User: A phenylalanine on one of its helices marks the site on this target, a Fur family transcriptional regulator, and I have a minibinder to go with it.

Target: MSELKLSVIQQRVLTILQNEQKAISAYALLEKVKPYGLQSPVQIYRILKKLSGYGLILRLDTLNKYLAYELKNKQNYLLVTICTECQTVQILDSPQFTQVIEQSLVHQDFSPKHHCLELLGQCALCFSKRNKPFIKISEKANG

Starting binder: GYTLPFVAGGQLLEATLRMSREVFEPVRRAHREYLARGERTVEEAVVQLFRLAIYFREEARRRRQ

Predicted structure:
């Protein structure tokens, strides 16, 4: 039985991310770990790469930010929605989504290394706050 | 690429699709019809979008053979 053992600083970084409950940048994270003696951007990226490889965090490519999320199965594909207004992130870990992607890869000589697909948009709260679009009648396509 | 806005689960979402126009137009049309037939969750809308992209990409490949 093998057990994942994180270094002290790796665990500190993970704990910070878990407490944030939102995605934060490597630079913002570096500021939060300065009290613990870590000041090098190279070191923080190295730690984040390790934690991502362990399946304990996600890198959101669209935002270039990091979020604590423990993968239950590294073979699953994640659908991530990102609100461009409030930057709320939602993760949809759906067996149906994983199944569709796997079916599309049958007979392909390709094995994806990253199972995170990102969609930008407006979350239900931000979308519901928009004024009723009387002007949206002019949404007709020009062309 | 092409941008496809849609509404599902009470959210406004936007997908950026890297495909030819020959593939994109039927995908957009079919996805719009799918969403118009009922209330869809985000999961349902995205899964259907993916299935349509696969279907029409394969159909376009067959026409070129």
């Amino acid at each position: 039985m093998s057990e994942l053992k994180l270094s002290v600083i790796q665990q500190r970084v993970l704990t910070i991310l878990q407490n944030e409950q939102k995605a934060i940048s490597a630079y913002a994270l570096l500021e939060k770990v300065k009290p613990y003696g870590l000041q090098s951007p190279v070191q923080i990226y190295r730690i984040l790469k390790k934690l991502s490889g362990y399946g304990l965090i996600l890198r959101l490519d669209t935002l270039n930010k990091y979020l604590a999320y423990e993968l239950k199965n590294k073979q699953n594909y994640l659908l991530v929605t990102i609100c461009t207004e409030c930057q709320t992130v939602q993760i949809l870990d759906s067996p149906q989504f994983t199944q569709v992607i796997e079916q599309s890869l049958v007979h392909q000589d390709f094995s994806p290394k990253h199972h995170c697909l990102e969609l930008l948009g407006q979350c239900a709260l931000c979308f519901s706050k928009r004024n009723k679009p009387f002007i949206k009648i002019s949404e007709k396509a020009n062309g | 690429g092409y941008t496809l806005p849609f509404v599902a689960g009470g959210q406004l979402l936007e997908a950026t699709l890297r495909m030819s126009r020959e593939v994109f137009e039927p995908v957009r049309r079919a996805h719009r019809e799918y969403l118009a037939r009922g209330e869809r969750t985000v999961e349902e809308a995205v899964v259907q979008l993916f299935r349509l992209a696969i279907y029409f990409r394969e159909e376009a490949r067959r026409r070129r053979q």

How do they meet?

Expert: The binder's second helix lies against that phenylalanine, the target's Phe97, while its second strand pairs with the target's Leu120 and Gln122 through backbone hydrogen bonds. Every structure and outcome here is a model's prediction, untested by experiment.

User: How does tyrosine in place of the binder's Phe50 alter recognition?

Expert: Predicted recognition worsens. Phe50 rests against the target's Ile101, whereas the variant has no reliable placement. The added hydroxyl may suit this nonpolar patch poorly.

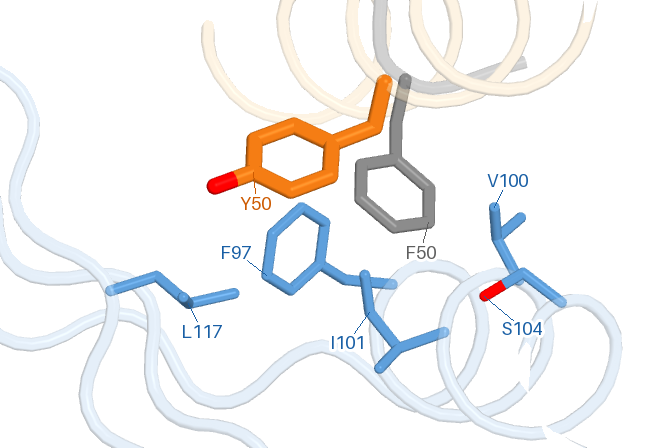
Tyrosine (orange) in place of Phe50 (gray), with the target's Phe97, Val100 and Ile101 in blue. Only one of the repeated predictions is pictured each time, with dashes for its possible hydrogen bonds; the description keeps to bonds found in a majority of the models.

User: Could proline in place of the binder's Leu12 boost affinity?

Expert: No, predicted binding drops. Leu12 touches the target's Phe127 and Gln122, sharing a backbone hydrogen bond with the latter. Proline lacks an amide hydrogen and may disrupt strand pairing; no dependable complex emerges.

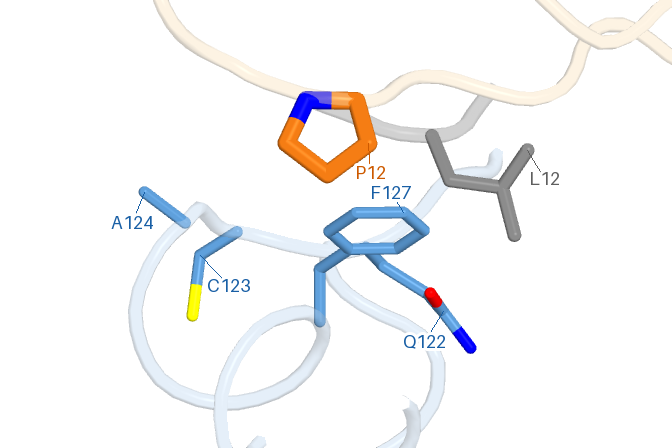
Proline in place of Leu12, near the target's Gln122 and Phe127.

User: What does histidine in place of the binder's Leu13 do to the strength of the complex?

Expert: It is predicted to weaken it. Leucine sits against the target's Thr81, while histidine leaves the docking uncertain, perhaps because a polar ring fits badly there.

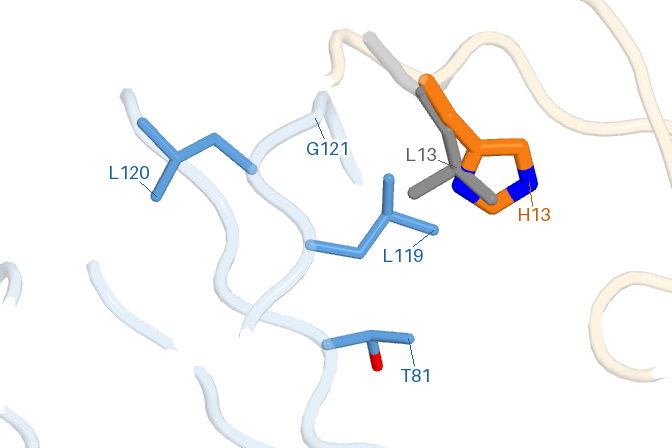
Histidine in place of Leu13, near the target's Thr81 and Leu119.

User: How does lysine in place of the binder's Ala15 affect recognition?

Expert: Modelled recognition worsens. Alanine only grazes the target's Leu119, and lysine yields no trustworthy arrangement. A charge beside that leucine is plausibly unwelcome.

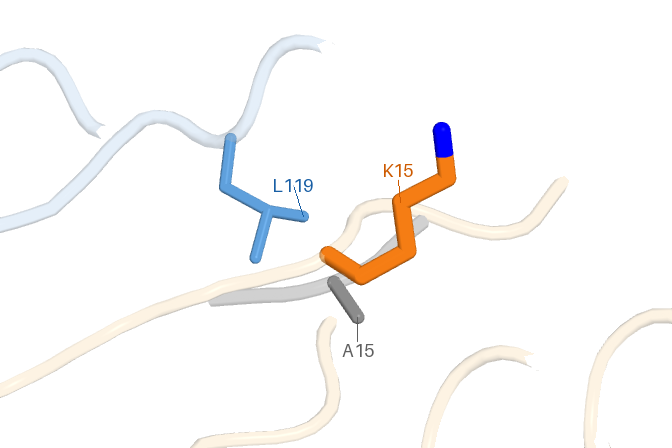
Lysine in place of Ala15, near the target's Leu119.

User: Could aspartate in place of the binder's Leu12 raise affinity?

Expert: No, binding is expected to fall. The variant finds no reliable position, and a short, charged side chain probably cannot cover the target's Gln122 and Phe127 as leucine does.

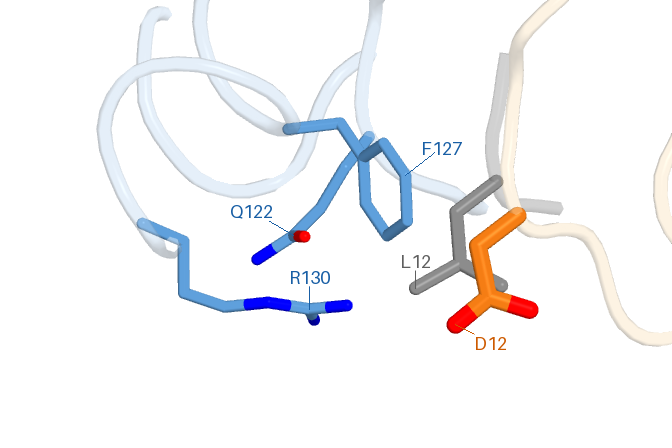
Aspartate in place of Leu12, near the target's Gln122, Phe127 and Arg130.

User: What does leucine in place of the binder's Phe6 do to the complex?

Expert: It weakens it in the model, leaving the placement uncertain. Phe6 merely brushes the target's Leu119, so the contacts do not explain the loss.

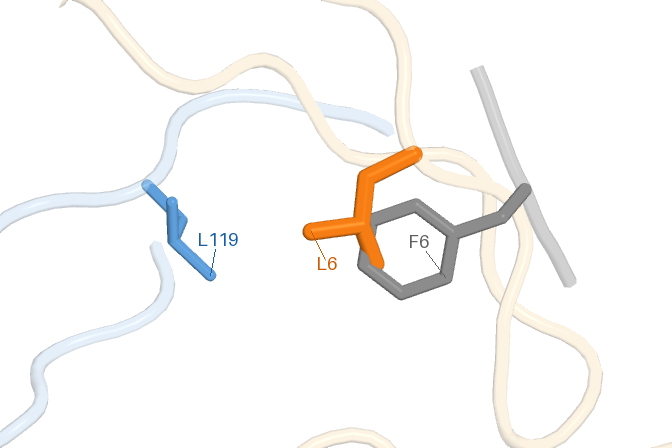
Leucine in place of Phe6, near the target's Leu119.

User: How does threonine in place of the binder's Gln11 alter recognition?

Expert: Predicted recognition declines. Glutamine hydrogen-bonds to the target's Gln90 and touches Cys123 and Ala124. Threonine gives no convincing complex, perhaps lacking the reach.

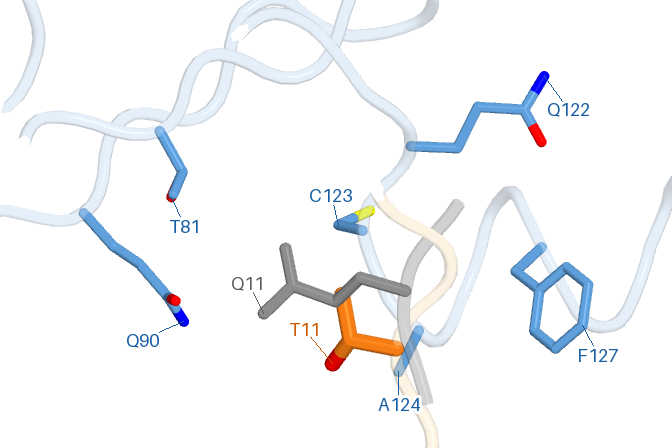
Threonine in place of Gln11, near the target's Gln90, Cys123 and Ala124.

User: Could tryptophan in place of the binder's Gln11 boost affinity?

Expert: Yes, predicted binding rises. The hydrogen bond to the target's Gln90 and the Ala124 contact go, but the ring lies against Thr81, Ile82, Cys83, Gln90, Gln122 and Cys123. That broad packing probably outweighs the loss, and this becomes the best design so far.

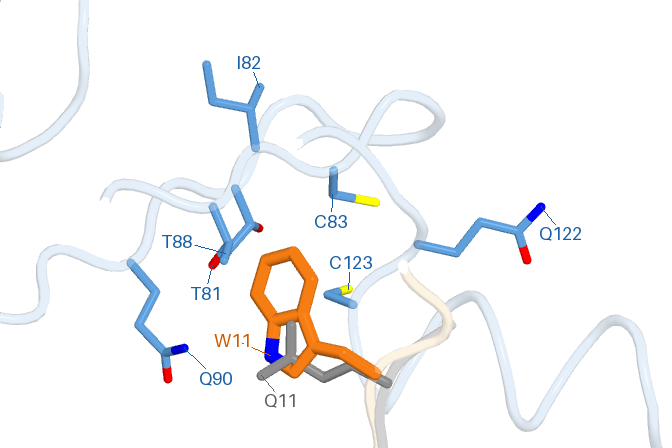
Tryptophan in place of Gln11, near the target's Thr81, Cys83, Gln90 and Cys123.

User: With Trp11 kept, what does serine in place of the binder's Leu12 do to the complex?

Expert: It is expected to weaken it. Serine retains the backbone bond to the target's Gln122 and still touches Phe127, but no longer packs against Gln122. Leucine's nonpolar bulk seems to matter.

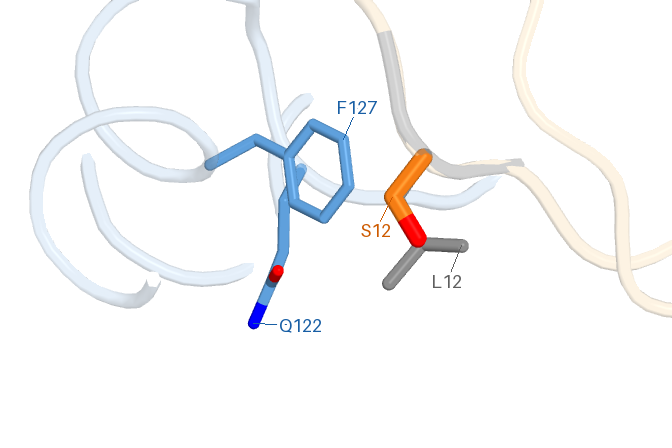
Serine in place of Leu12, near the target's Gln122 and Phe127.

User: How does methionine in place of the binder's Leu13 change recognition?

Expert: Modelled recognition worsens sharply. In the best design so far, Leu13 touches the target's Thr81 and Leu119; methionine leaves the binder without a clear position. Both are nonpolar, so leucine's branched shape may be important.

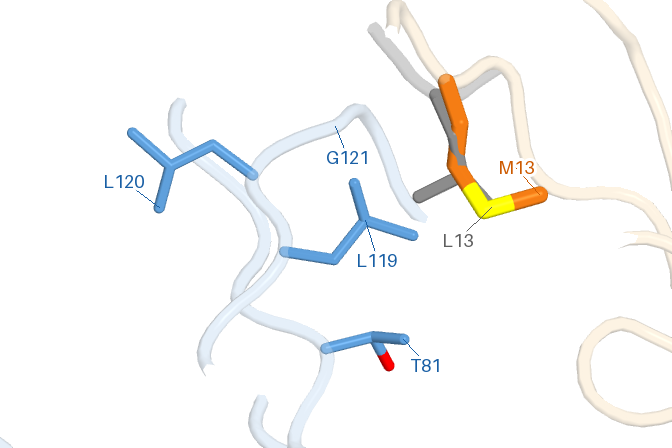
Methionine in place of Leu13, near the target's Thr81 and Leu119.

User: Could histidine in place of the binder's Phe50 raise affinity?

Expert: No, predicted binding falls steeply. Phe50 now covers the target's Val100 and Ile101, while histidine gives no reliable docking. As with tyrosine, polarity in the ring seems costly.

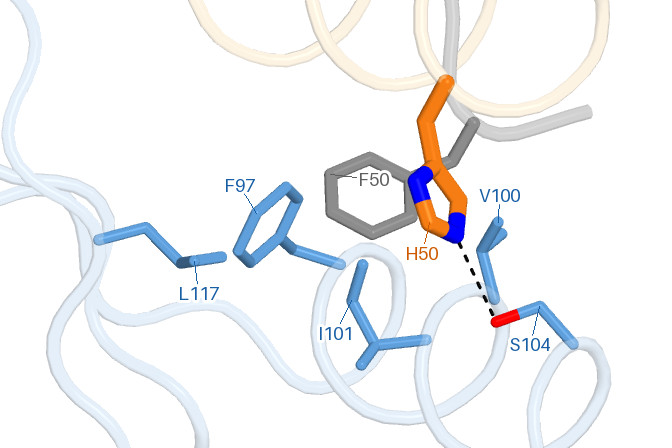
Histidine in place of Phe50, near the target's Val100 and Ile101.

User: What does methionine in place of the binder's Glu14 do to the complex?

Expert: Nothing notable is predicted, and Glu14 stays. Both residues bond to the target's Leu120 through the backbone, which probably makes the side chain secondary.

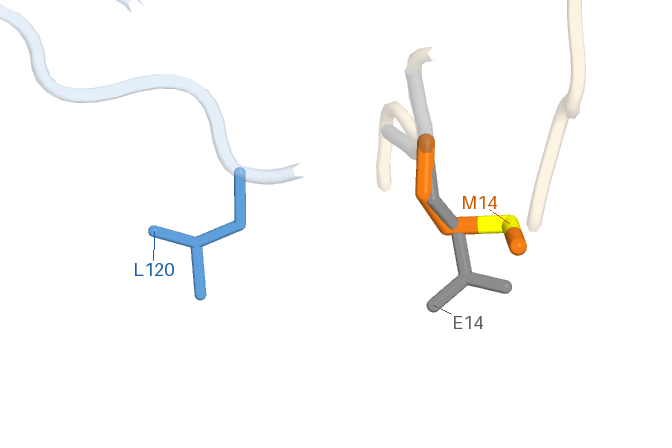
Methionine in place of Glu14, near the target's Leu120.

User: How does glutamate in place of the binder's Leu13 alter recognition?

Expert: Predicted recognition becomes far worse, with no credible complex. Glutamate presumably brings a poorly accommodated charge to where leucine meets the target's Thr81 and Leu119.

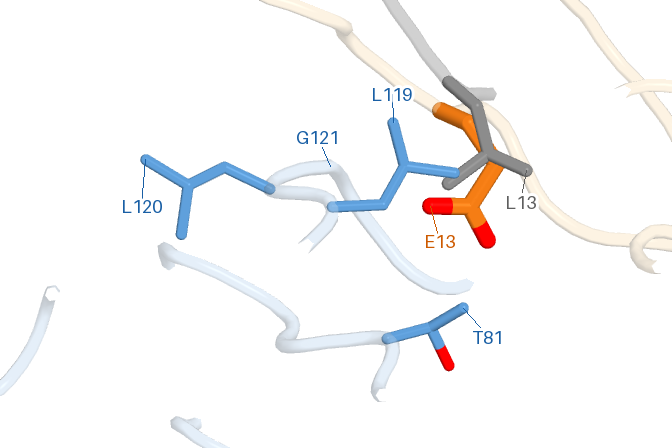
Glutamate in place of Leu13, near the target's Thr81 and Leu119.

User: Could glutamate in place of the binder's Leu12 boost affinity?

Expert: No, computed binding decreases. Glutamate keeps the backbone bond and the contact with the target's Phe127, and adds a salt bridge to Arg130. That apparently cannot compensate for the lost packing against Gln122.

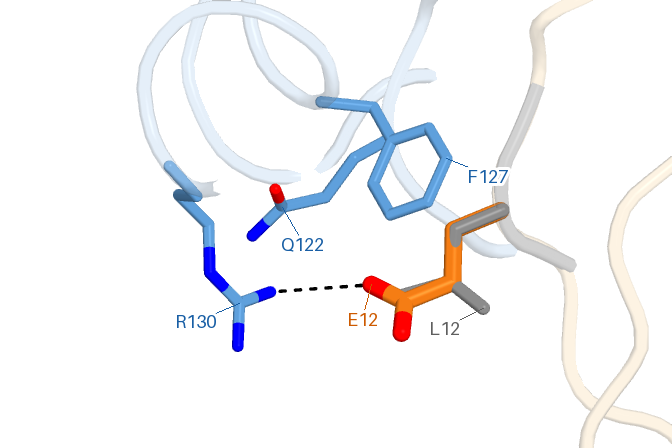
Glutamate in place of Leu12, near the target's Gln122, Phe127 and Arg130.

User: What does methionine in place of the binder's Ala15 do to the complex?

Expert: It is predicted to strengthen it, giving the best design so far. Methionine settles against the target's Leu119, which alanine hardly reaches, and unlike lysine it brings no charge, a likely reason for the gain. Meanwhile the binder's Phe50 picks up the target's Leu117, and its Leu13 loses touch with Leu119.

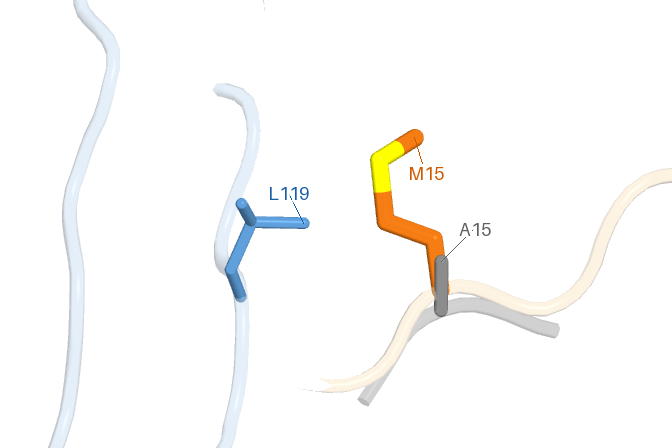
Methionine in place of Ala15, near the target's Leu119.

User: Keeping Met15 too, how does valine in place of the binder's Glu43 alter recognition?

Expert: Modelled recognition improves, so Val43 is carried forward. Valine gives up glutamate's hydrogen bond to the target's Ser94 but still touches it and adds Leu92, while the binder's Leu13 regains the target's Leu119. Nonpolar packing seems worth more here than the polar bond.

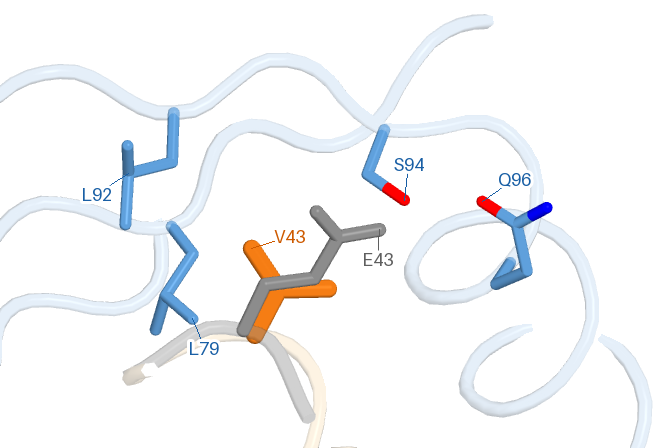
Valine in place of Glu43, near the target's Leu92 and Ser94.

User: Could proline in place of the binder's Arg18 raise affinity?

Expert: Yes, predicted binding increases, and Pro18 joins the best design so far. Neither residue makes lasting contact with the target, so the interface offers no explanation. Proline may stiffen this binder loop.

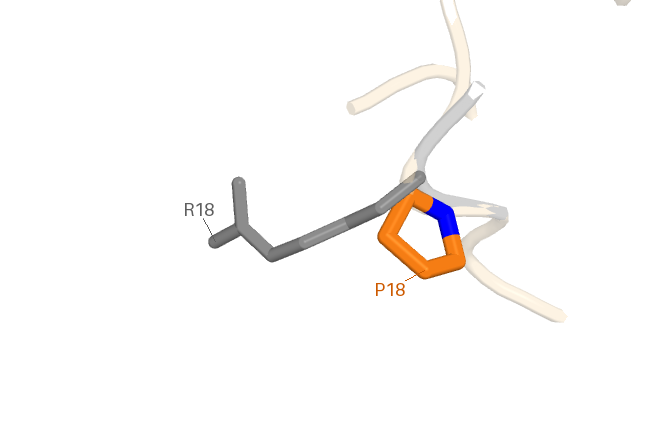
Proline in place of Arg18, with no target residue close enough to be drawn.

User: What does phenylalanine in place of the binder's Arg51 do to the complex?

Expert: It weakens it greatly in the model, and the docking becomes unreliable. Arginine only skims the target's Val100, so the contacts leave the reason unclear.

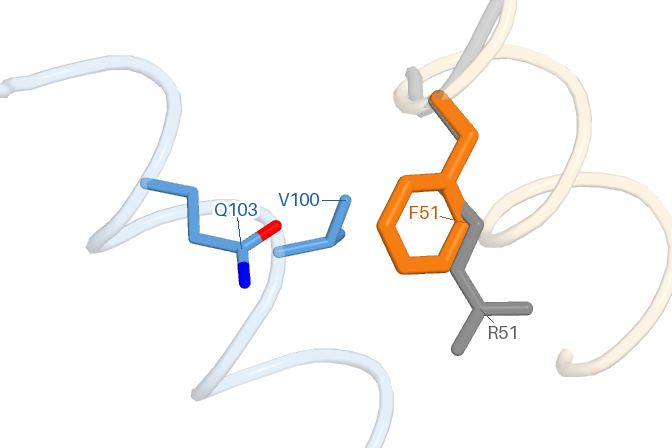
Phenylalanine in place of Arg51, laid onto the earlier design's pose near the target's Val100 and Gln103.

User: How does tyrosine in place of the binder's Trp11 alter recognition?

Expert: Predicted recognition worsens markedly, with no dependable placement. Tyrosine's single ring probably cannot reproduce tryptophan's fit across the target's Thr81, Cys83, Gln90 and Cys123.

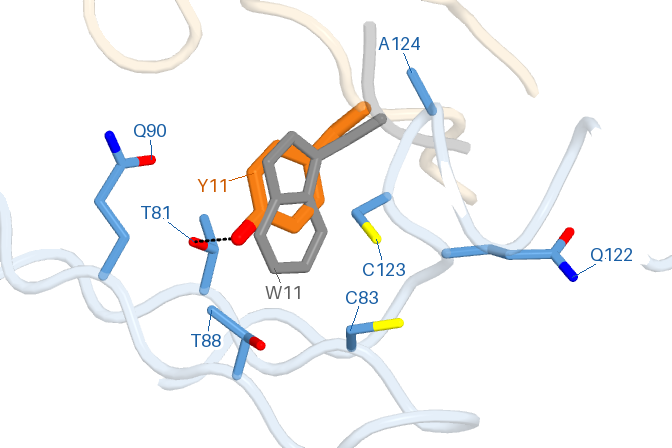
Tyrosine in place of Trp11, near the target's Thr81, Cys83, Gln90 and Cys123.

User: Which design is best overall?

Expert: The one carrying Trp11, Met15, Pro18 and Val43. It is predicted to bind far better than the starting design, with a confidently modelled interface.

Final binder: GYTLPFVAGGWLLEMTLPMSREVFEPVRRAHREYLARGERTVVEAVVQLFRLAIYFREEARRRRQ

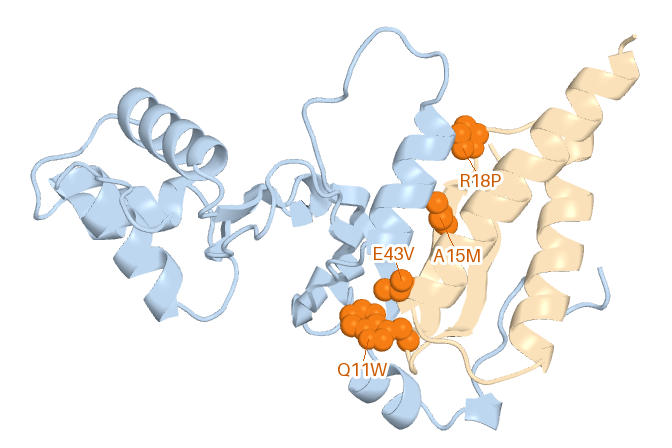
The final complex, with the target pale blue, the binder pale orange and the substituted side chains as orange spheres.

User: What does this target want from a binder?

Expert: The predictions favor a paired strand and a helix, both presenting well-fitted, largely nonpolar side chains. On the binder's strand, Leu12 and position 14 make backbone bonds to the target's Gln122 and Leu120, and position 14 accepts glutamate or methionine. Trp11 spreads over the target's patch around Thr81 and Cys123, Leu12 covers Phe127, and Leu13 and Met15 meet Leu119.

On the binder's helix, the predictions favor Val43 against the target's Leu92 and Phe50 against Val100, Ile101 and Leu117. The binder's Val46 and Val47, never varied, cover the target's Phe97. Outside the interface, proline is preferred to arginine at binder position 18.

The predictions argue against proline or polar side chains at binder position 12, lysine at 15, polar rings at 50, and threonine or tyrosine at 11. They also discourage assuming that any hydrophobic residue will do: methionine at 13, leucine at 6 and phenylalanine at 51 all lower the expected binding.